A tryptophan sat in a loop of the target, just ahead of a pair of prolines, and around it lay the site we will follow. The target was an NYN domain-containing protein from Actinomycetes, and the binder was an antibody Fv. Every structure and outcome here came from a model's prediction, and none from an experiment.

Here is the target: MHDHTVQDHTVQVLIDADNLDVPRLRLLIATLEAVPSRDVVIAGVPAALEALDWPPQAQVLPASGWQGADLLLARAYRTDDQPLLLATGDGDFAQLARRHPGTVLVVGGTSSRSRTLTGPRITTTDPAADGGAQLRSWLDRQAML

And here is the starting antibody: VH: QVQLQESGPGLVKPSETLSLTCTVSGFSMNKQGLHWVRQAPGKGLEWLGVIYNGGSTYRNTPFTSRLTISVDTSKNQFSLKLSSVTAADTAVYYCARGWSYRGLHWGQGTLVTVSS VL: EIVLTQSPDFQSVTPKEKVTITCRASQSVGLNLHWYQQKPDQSPKLLIKHASTLESGIPSRFSGSGSGTDFTLTINSLEAEDAATYYCQQGFNQRFTFGQGTKLEIK

In silico complex, binder last:
Amino acid sequence: MHDHTVQDHTVQVLIDADNLDVPRLRLLIATLEAVPSRDVVIAGVPAALEALDWPPQAQVLPASGWQGADLLLARAYRTDDQPLLLATGDGDFAQLARRHPGTVLVVGGTSSRSRTLTGPRITTTDPAADGGAQLRSWLDRQAML
Amino acid sequence: QVQLQESGPGLVKPSETLSLTCTVSGFSMNKQGLHWVRQAPGKGLEWLGVIYNGGSTYRNTPFTSRLTISVDTSKNQFSLKLSSVTAADTAVYYCARGWSYRGLHWGQGTLVTVSS
Amino acid sequence: EIVLTQSPDFQSVTPKEKVTITCRASQSVGLNLHWYQQKPDQSPKLLIKHASTLESGIPSRFSGSGSGTDFTLTINSLEAEDAATYYCQQGFNQRFTFGQGTKLEIK
Repeated sequence: MHDHTVQDHTVQVLIDADNLDVPRLRLLIATLEAVPSRDVVIAGVPAALEALDWPPQAQVLPASGWQGADLLLARAYRTDDQPLLLATGDGDFAQLARRHPGTVLVVGGTSSRSRTLTGPRITTTDPAADGGAQLRSWLDRQAML
Repeated sequence: QVQLQESGPGLVKPSETLSLTCTVSGFSMNKQGLHWVRQAPGKGLEWLGVIYNGGSTYRNTPFTSRLTISVDTSKNQFSLKLSSVTAADTAVYYCARGWSYRGLHWGQGTLVTVSS
Repeated sequence: EIVLTQSPDFQSVTPKEKVTITCRASQSVGLNLHWYQQKPDQSPKLLIKHASTLESGIPSRFSGSGSGTDFTLTINSLEAEDAATYYCQQGFNQRFTFGQGTKLEIK
């Protein structure tokens, strides 16, 4: 709660609000509120962004027709060895996920998630399948490091 | 329905600590950023800092050594302490709340004068 | 730090005319720019969020536009009650900044 607890592992969180349904996004938001992160970036069209109460410290990037959510997230991405949480099923992120030096969790629907979102450091989870249990477990493991 | 009310002493001596409290009603304090902003007489708005649920704080760079923001959820309050004040710290102090992407909603403000 | 520069600093305007106030950011803030009205001896009031979304209860003569670095607040058919100082504010990152303000007075 206070500054004396600043020994946190920073998880980089990138959320494509246009590529994940509202029920899954609600589970993700609830989990992120329980394990706060300073590096949460959300991109999507204004309507998708207005539909939910994102973490209040999150950087929220409105997408337009000529500047889509994937471009905004790619620009916000930082190459470092911290864990990456990537909330999208879009295969356009496969190269980013595979090149990331740290561990990666891909959050998306099992049937709608691109099969190209795989790799030796990549774990995938569908929060709708287990109420977010695997997502929570992964985040807790990063906080323990 | 949502209200933010600043309270604290209106006069503070130089070199002492300015302390203000904002009492909040009508919204959950853990769902929004809780901000302090000030305005020197005849001047523009100066953002001081924000605190979020879990204690994460961001402070405007000139104030990182002097400014503390804290929350007491049991009293529905958040507070500002600004140490080592000078006459340059004379201003109207506002508390405010909001999401970084939805703009700010403001209290009524309280004037703090730093004078011997 | 993201610096917001408003123009003009001051404007004296005739009732019923259109007023345009600009805000330029030192780097792109996307659509994460908000506008406030501050009347004398009052706290600021949110007018427009997300560059162009009108806050509930604000008259439709106010509008906002822009993205990236260049933003505009427009008051169509100015009324006497609109005499105030107007500020833009960026919410792109956690170190919020305000423009220097634009004071409007009625002739």

Numbering runs sequentially along each chain, with no antibody scheme applied.

That tryptophan was the target's W54. At the start, heavy-chain Y101 rested against it and hydrogen-bonded to its backbone, while heavy-chain R102 paired with target D53. Heavy-chain Y52 and W99 met target P56, and heavy-chain K31 reached target E33. Light-chain L31 and F92 lay along the target strand from Q59 to P62. Each trial was built on the best design so far, the incumbent, and compared with it.

## Trial 1: heavy-chain 31

Heavy-chain K31→R, in CDR-H1, was predicted to destabilize the complex. The lysine had formed a salt bridge with E33, on a target helix. Arginine kept the charge, but the model could not place the variant reliably. Perhaps its broader tip fitted less well here. Lysine stayed.

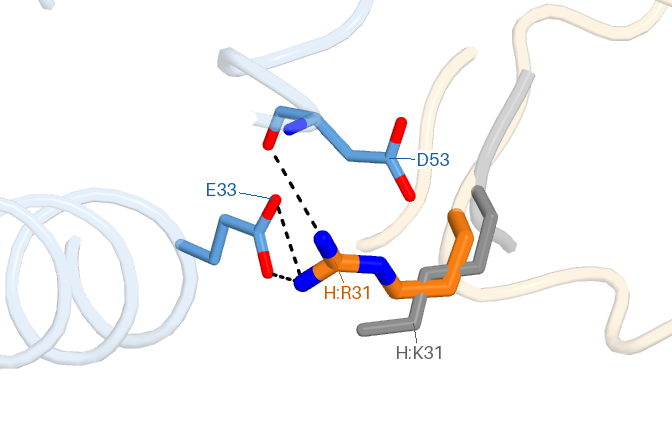
Heavy-chain K31→R near target E33 and D53, with the old side chain in gray, the new one in orange and target residues in blue. Dashes in these pictures mark polar contacts in a single prediction; a bond that most other predictions lack is treated as absent in the text.

## Trial 2: heavy-chain 33 and light-chain 93

Together, heavy-chain G33→A and light-chain N93→S gave a far poorer predicted binder. The glycine, in CDR-H1, had only grazed target P56, as the asparagine, in CDR-L3, had grazed target Q59. No dependable pose emerged, and we cannot divide the blame between the substitutions. Neither was kept.

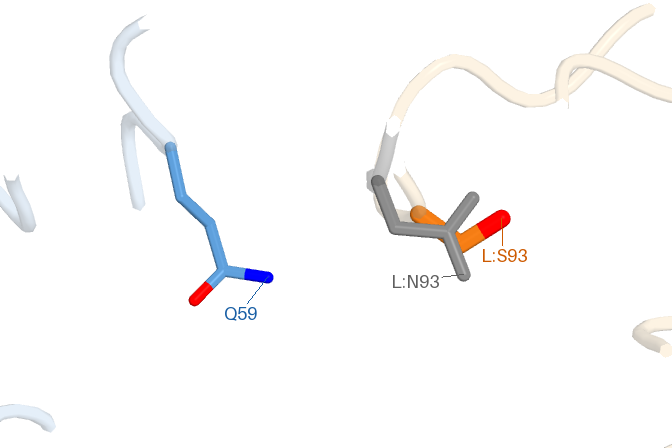
Light-chain N93→S beside target Q59, with the variant laid onto the earlier design's pose.

## Trial 3: heavy-chain 102

With heavy-chain R102→K, in CDR-H3, predicted binding was sharply reduced. Arginine had combined a salt bridge to target D53 with a hydrogen bond to the backbone of target L52. The lysine variant's placement was uncertain. Charge alone seemed insufficient, plausibly because arginine's flat guanidinium group can span neighbouring acceptors. The incumbent stood.

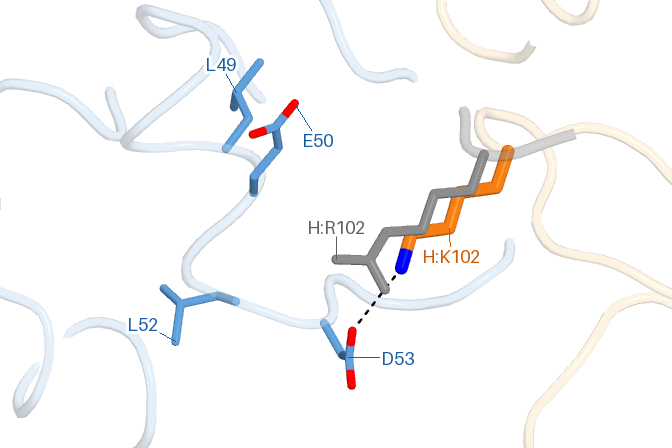
Heavy-chain R102→K with target L49, E50, L52 and D53.

## Trial 4: heavy-chain 58

Heavy-chain Y58→E, in CDR-H2, was predicted to stabilize the complex, and the variant became the incumbent. Neither side chain held a lasting contact with the target. The pose shifted, however: heavy-chain S56 gained a hydrogen bond to target Q57, and heavy-chain Y101 settled against target L49. The benefit was therefore probably indirect.

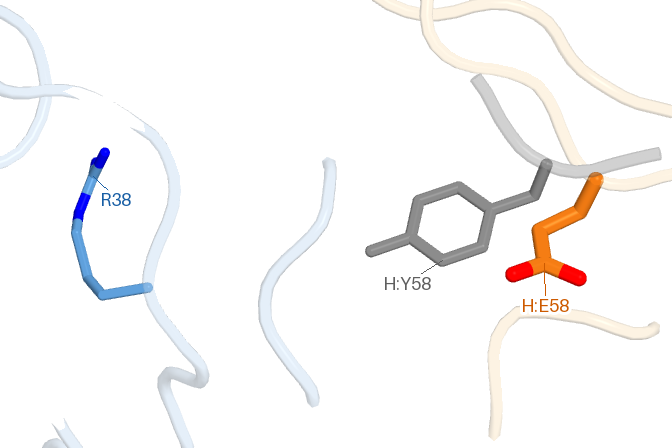
Heavy-chain Y58→E shown with target R38.

## Trial 5: light-chain 31

The variant carrying light-chain L31→Y, in CDR-L1, was predicted to bind much more weakly. Tyrosine met target P62 just as leucine had, but the antibody moved. Heavy-chain N53 and S100 gained hydrogen bonds to the target backbone at E33 and P56, respectively. Meanwhile, heavy-chain S56 let go of target Q57, and heavy-chain Y101 lost target L49 and the backbone of L52. The larger ring may have forced an unfavourable trade. Leucine remained.

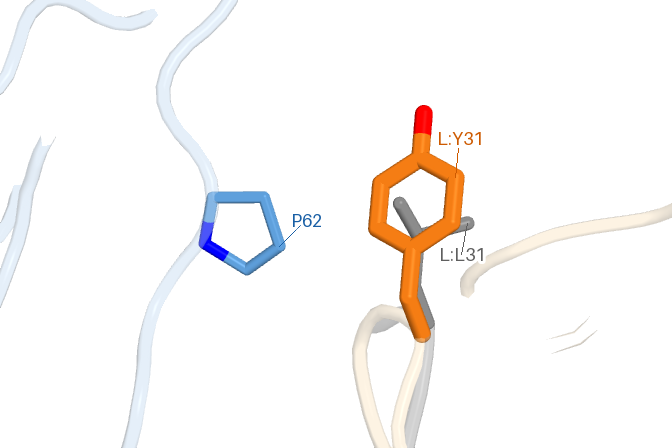
Light-chain L31→Y at target P62, with the old binder laid onto the new pose.

## Trial 6: heavy-chain 101 and light-chain 28

Pairing heavy-chain Y101→N with light-chain S28→T greatly reduced predicted binding. The tyrosine had lain against target L49, W54 and V60 and bonded to the backbone of L52, whereas the serine, in CDR-L1, had no persistent partner. The variant found no convincing pose. Losing a ring from that hydrophobic patch was the likelier cause, though this trial did not isolate it. Both substitutions were dropped.

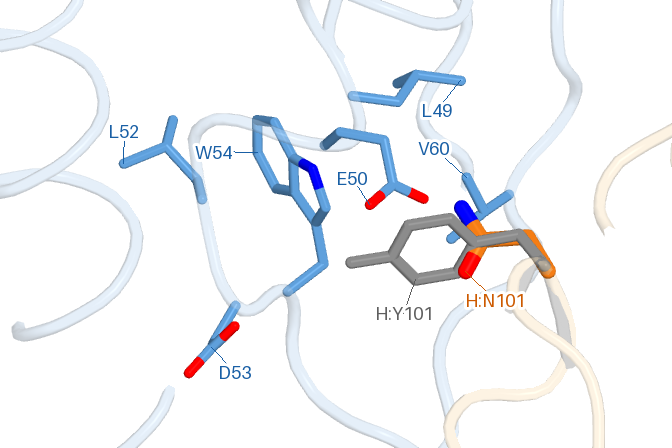
Heavy-chain Y101→N, overlaid on the earlier design's pose, among target L49, E50, L52, D53, W54 and V60.

## Trial 7: light-chain 50

Light-chain H50→N, in CDR-L2, produced a better predicted binder and was carried forward. Histidine had leaned on target E50 and hydrogen-bonded to it; asparagine sat against target P62 instead. The bond from heavy-chain S56 to target Q57 also disappeared. A smaller polar residue may have fitted more comfortably, but the contacts alone did not explain the gain.

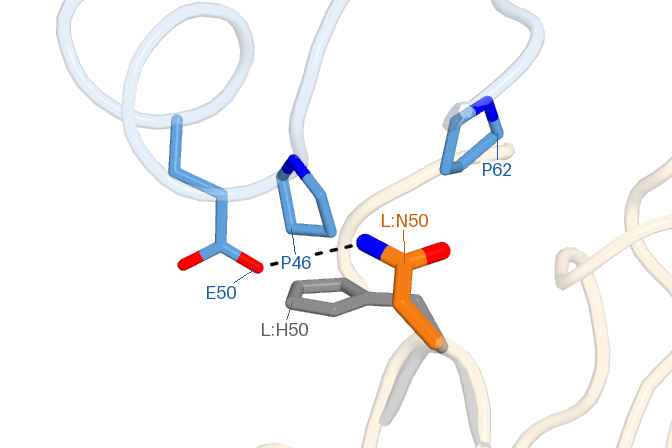
Light-chain H50→N with target P46, E50 and P62.

## Trial 8: heavy-chain 56

After heavy-chain S56→F, in CDR-H2, predicted binding was essentially unchanged. The serine by now had no steady partner, while phenylalanine covered target P36, S37, R38 and Q57. Heavy-chain N53 and S100 picked up hydrogen bonds to the target backbone at E33 and A58, but heavy-chain Y101 lost target L49. Notice that added contact brought no clear advantage. The incumbent kept its serine.

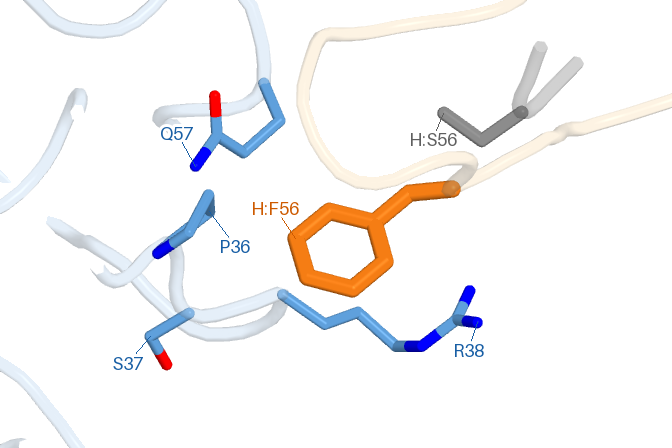
Heavy-chain S56→F alongside target P36, S37, R38 and Q57.

## Trial 9: heavy-chain 33

Heavy-chain G33→Y was predicted to destabilize the complex severely. Glycine had just brushed target P56, and with tyrosine the model could not settle on an arrangement. There may have been little room for any side chain, a reading consistent with the earlier alanine variant, although that one carried a second substitution. Glycine was retained.

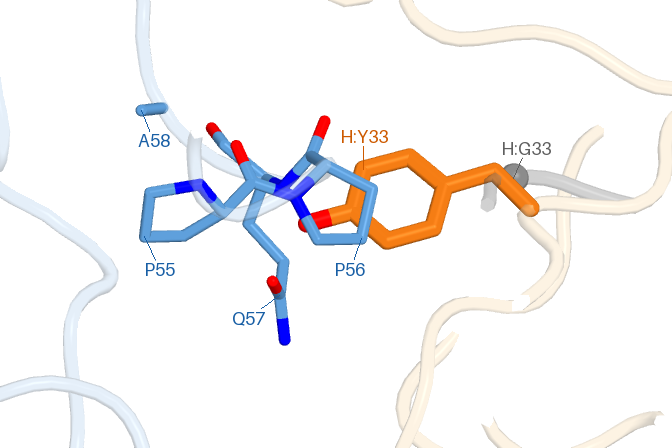
Heavy-chain G33→Y, superimposed on the earlier design's pose, with target P55, P56, Q57 and A58.

## Trial 10: heavy-chain 99 and 101

Heavy-chain W99→R and Y101→F, both in CDR-H3, made a far poorer predicted binder. The tryptophan had pressed against target D53 and P56 and bonded to the backbone of W54. The tyrosine, besides its packing, had bonded to the target backbone at L52 and W54. One substitution removed a broad ring and the other a hydroxyl, so either could have left the pose unresolved. The incumbent held.

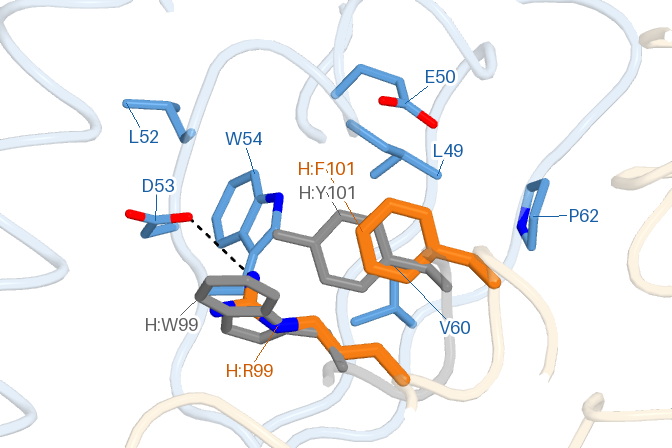
Heavy-chain W99→R and Y101→F with target L49, E50, L52, D53, W54, V60 and P62.

## Trial 11: heavy-chain 102

With heavy-chain R102→N, the antibody was predicted to bind far more weakly. In this incumbent, arginine had reached the target backbone at E50 and L52 while pairing with D53. Asparagine, short and neutral, yielded no trustworthy pose. Taken with the lysine result, this suggested a need for arginine's combination of reach, charge and hydrogen-bond donors. Arginine stayed.

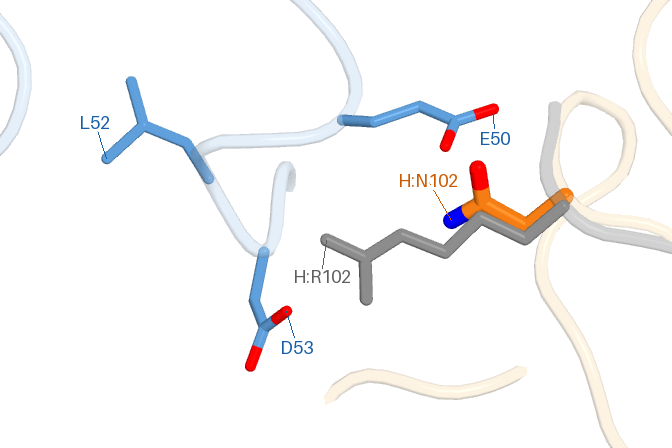
Heavy-chain R102→N near target E50, L52 and D53, with the variant placed on the earlier design's pose.

## Trial 12: heavy-chain 56 and 58

When heavy-chain S56→F came with heavy-chain E58→Y, predicted binding was improved, and both entered the incumbent. Neither old residue had held the target steadily. Now phenylalanine lay across target P36, S37 and R38, and the restored tyrosine skimmed target D3 and R38.

The pose shifted too. Heavy-chain K31 nestled against target E33, heavy-chain N53 bonded to that residue's backbone, and heavy-chain S100 bonded backbone to backbone with target P56. In exchange, heavy-chain W99 lost its bond to target W54, and heavy-chain Y101 lost target L49 and L52.

Remember that phenylalanine alone had made little difference, and that glutamate had beaten tyrosine when heavy-chain 56 was serine. The preference at heavy-chain 58 apparently depended on its surroundings.

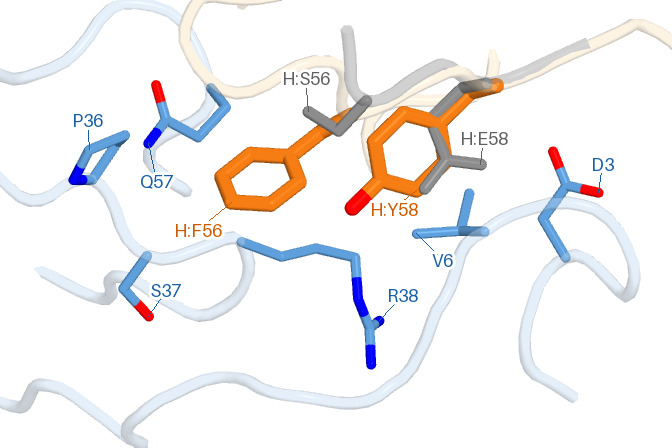
Heavy-chain S56→F and E58→Y with target D3, V6, P36, S37, R38 and Q57, the old binder laid onto the new pose.

## Trial 13: heavy-chain 101

Heavy-chain Y101→F, this time alone, was predicted to destabilize the complex greatly. The ring still met target W54 and V60, but the hydrogen bond to the W54 backbone was gone. The pose moved, and heavy-chain W99 came away from target D53. Since only a hydroxyl had been removed, that group probably helped hold CDR-H3 in register. Tyrosine was kept.

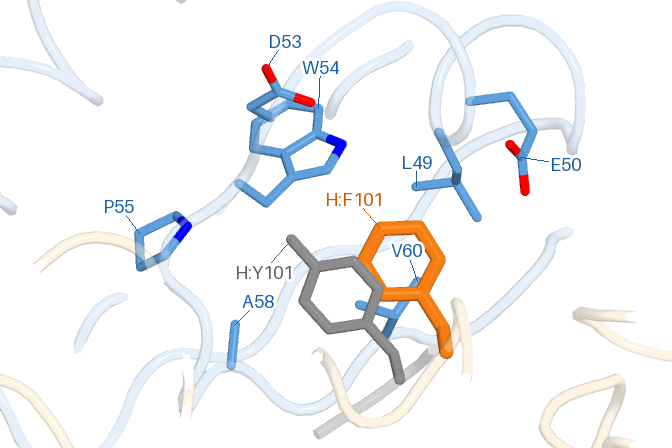
Heavy-chain Y101→F among target L49, E50, D53, W54, P55, A58 and V60.

## Trial 14: heavy-chain 98

Heavy-chain G98→S, in CDR-H3, left predicted binding much reduced. Glycine had made only glancing contact with target P56, and the serine variant could not be positioned with confidence. Direct contacts explained little; perhaps the loop needed a backbone shape that glycine adopts most easily. The substitution was set aside.

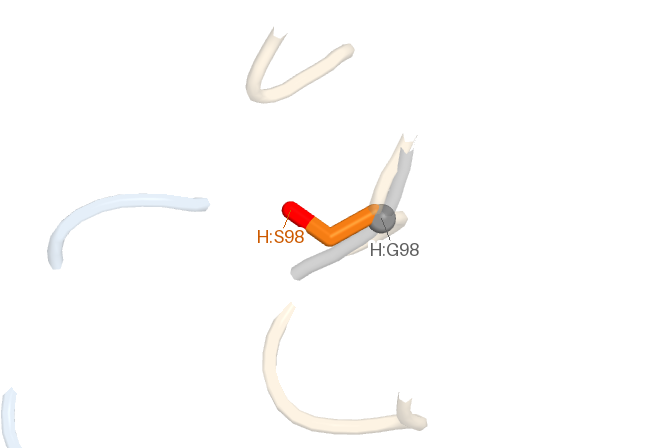
Heavy-chain G98→S laid onto the earlier design's pose, with no target residue close enough to be drawn.

## Trial 15: heavy-chain 56

Heavy-chain F56→W gave a much poorer predicted binder. Tryptophan touched target P36, S37 and R38, the same residues as phenylalanine, so the contacts offered no explanation. The larger indole may simply have fitted this loop less well. Phenylalanine remained.

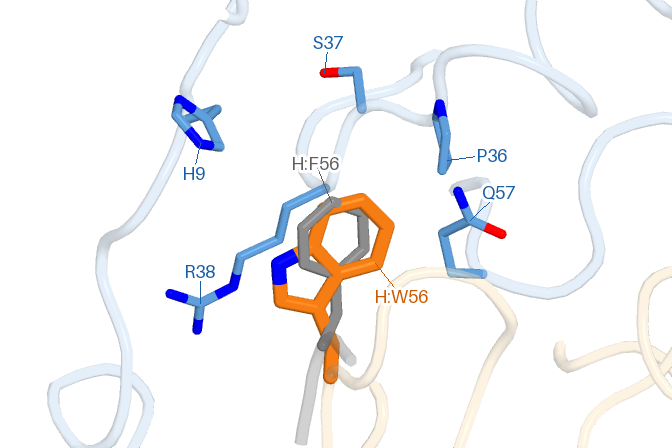
Heavy-chain F56→W with target H9, P36, S37, R38 and Q57.

## Trial 16: light-chain 31

The light-chain L31→E variant was predicted to bind far more weakly, and the incumbent stood. Leucine had rested on target P62, while glutamate left the pose in doubt. A carboxylate was probably a poor partner for proline's nonpolar ring. With tyrosine also disfavoured, the position seemed to suit a hydrophobic side chain of moderate size.

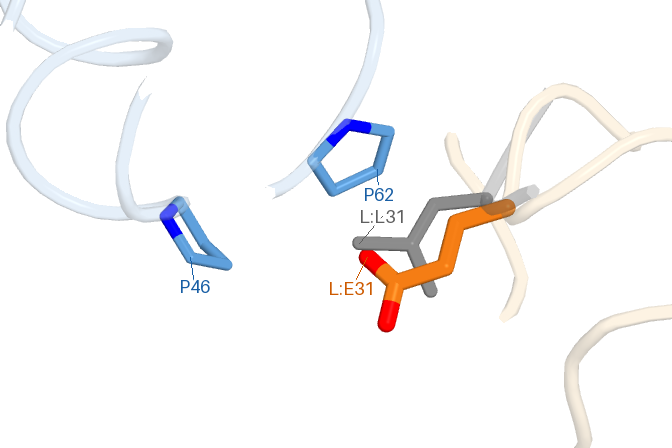
Light-chain L31→E near target P46 and P62, with the variant overlaid on the earlier design's pose.

## The resulting design

The best design was that of trial 12, a far better predicted binder than the start, with a confidently modelled interface. Because heavy-chain 58 had returned to tyrosine, it differed from the start only by heavy-chain S56→F and light-chain H50→N.

Here is its sequence: VH: QVQLQESGPGLVKPSETLSLTCTVSGFSMNKQGLHWVRQAPGKGLEWLGVIYNGGFTYRNTPFTSRLTISVDTSKNQFSLKLSSVTAADTAVYYCARGWSYRGLHWGQGTLVTVSS VL: EIVLTQSPDFQSVTPKEKVTITCRASQSVGLNLHWYQQKPDQSPKLLIKNASTLESGIPSRFSGSGSGTDFTLTINSLEAEDAATYYCQQGFNQRFTFGQGTKLEIK

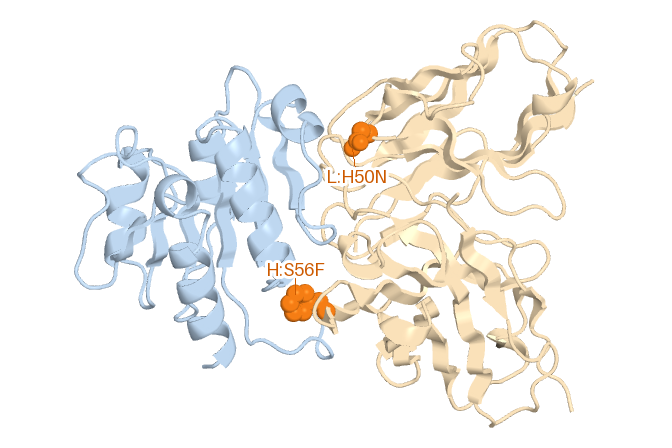
The whole final complex, with the target in pale blue, the binder in pale orange and the side chains that differ from the start as orange spheres.

So what did this target want? At the centre, the predictions favoured a CDR-H3 that both covered the W54 loop and bonded to its backbone. That meant tyrosine, hydroxyl included, at heavy-chain 101 and arginine at heavy-chain 102, supported by heavy-chain S100 and the rings of heavy-chain W99 and Y52 at target P56.

Around that centre, they favoured lysine at heavy-chain 31 for target E33, and phenylalanine at heavy-chain 56, accompanied by tyrosine at 58, for the target's P36 to R38 loop. Target P62 was best served by leucine at light-chain 31 and asparagine at light-chain 50. Light-chain F92 covered target Q59 and L61, while light-chain Q94 and R95 engaged target Q57 and D3, though these positions were never varied.

The predictions argued against replacing the glycines at heavy-chain 33 and 98, enlarging the ring at heavy-chain 56, or putting a bulky ring or negative charge at light-chain 31. They also warned against trusting conservative substitutions: at this site, keeping a charge or an aromatic ring was often not enough to preserve predicted binding.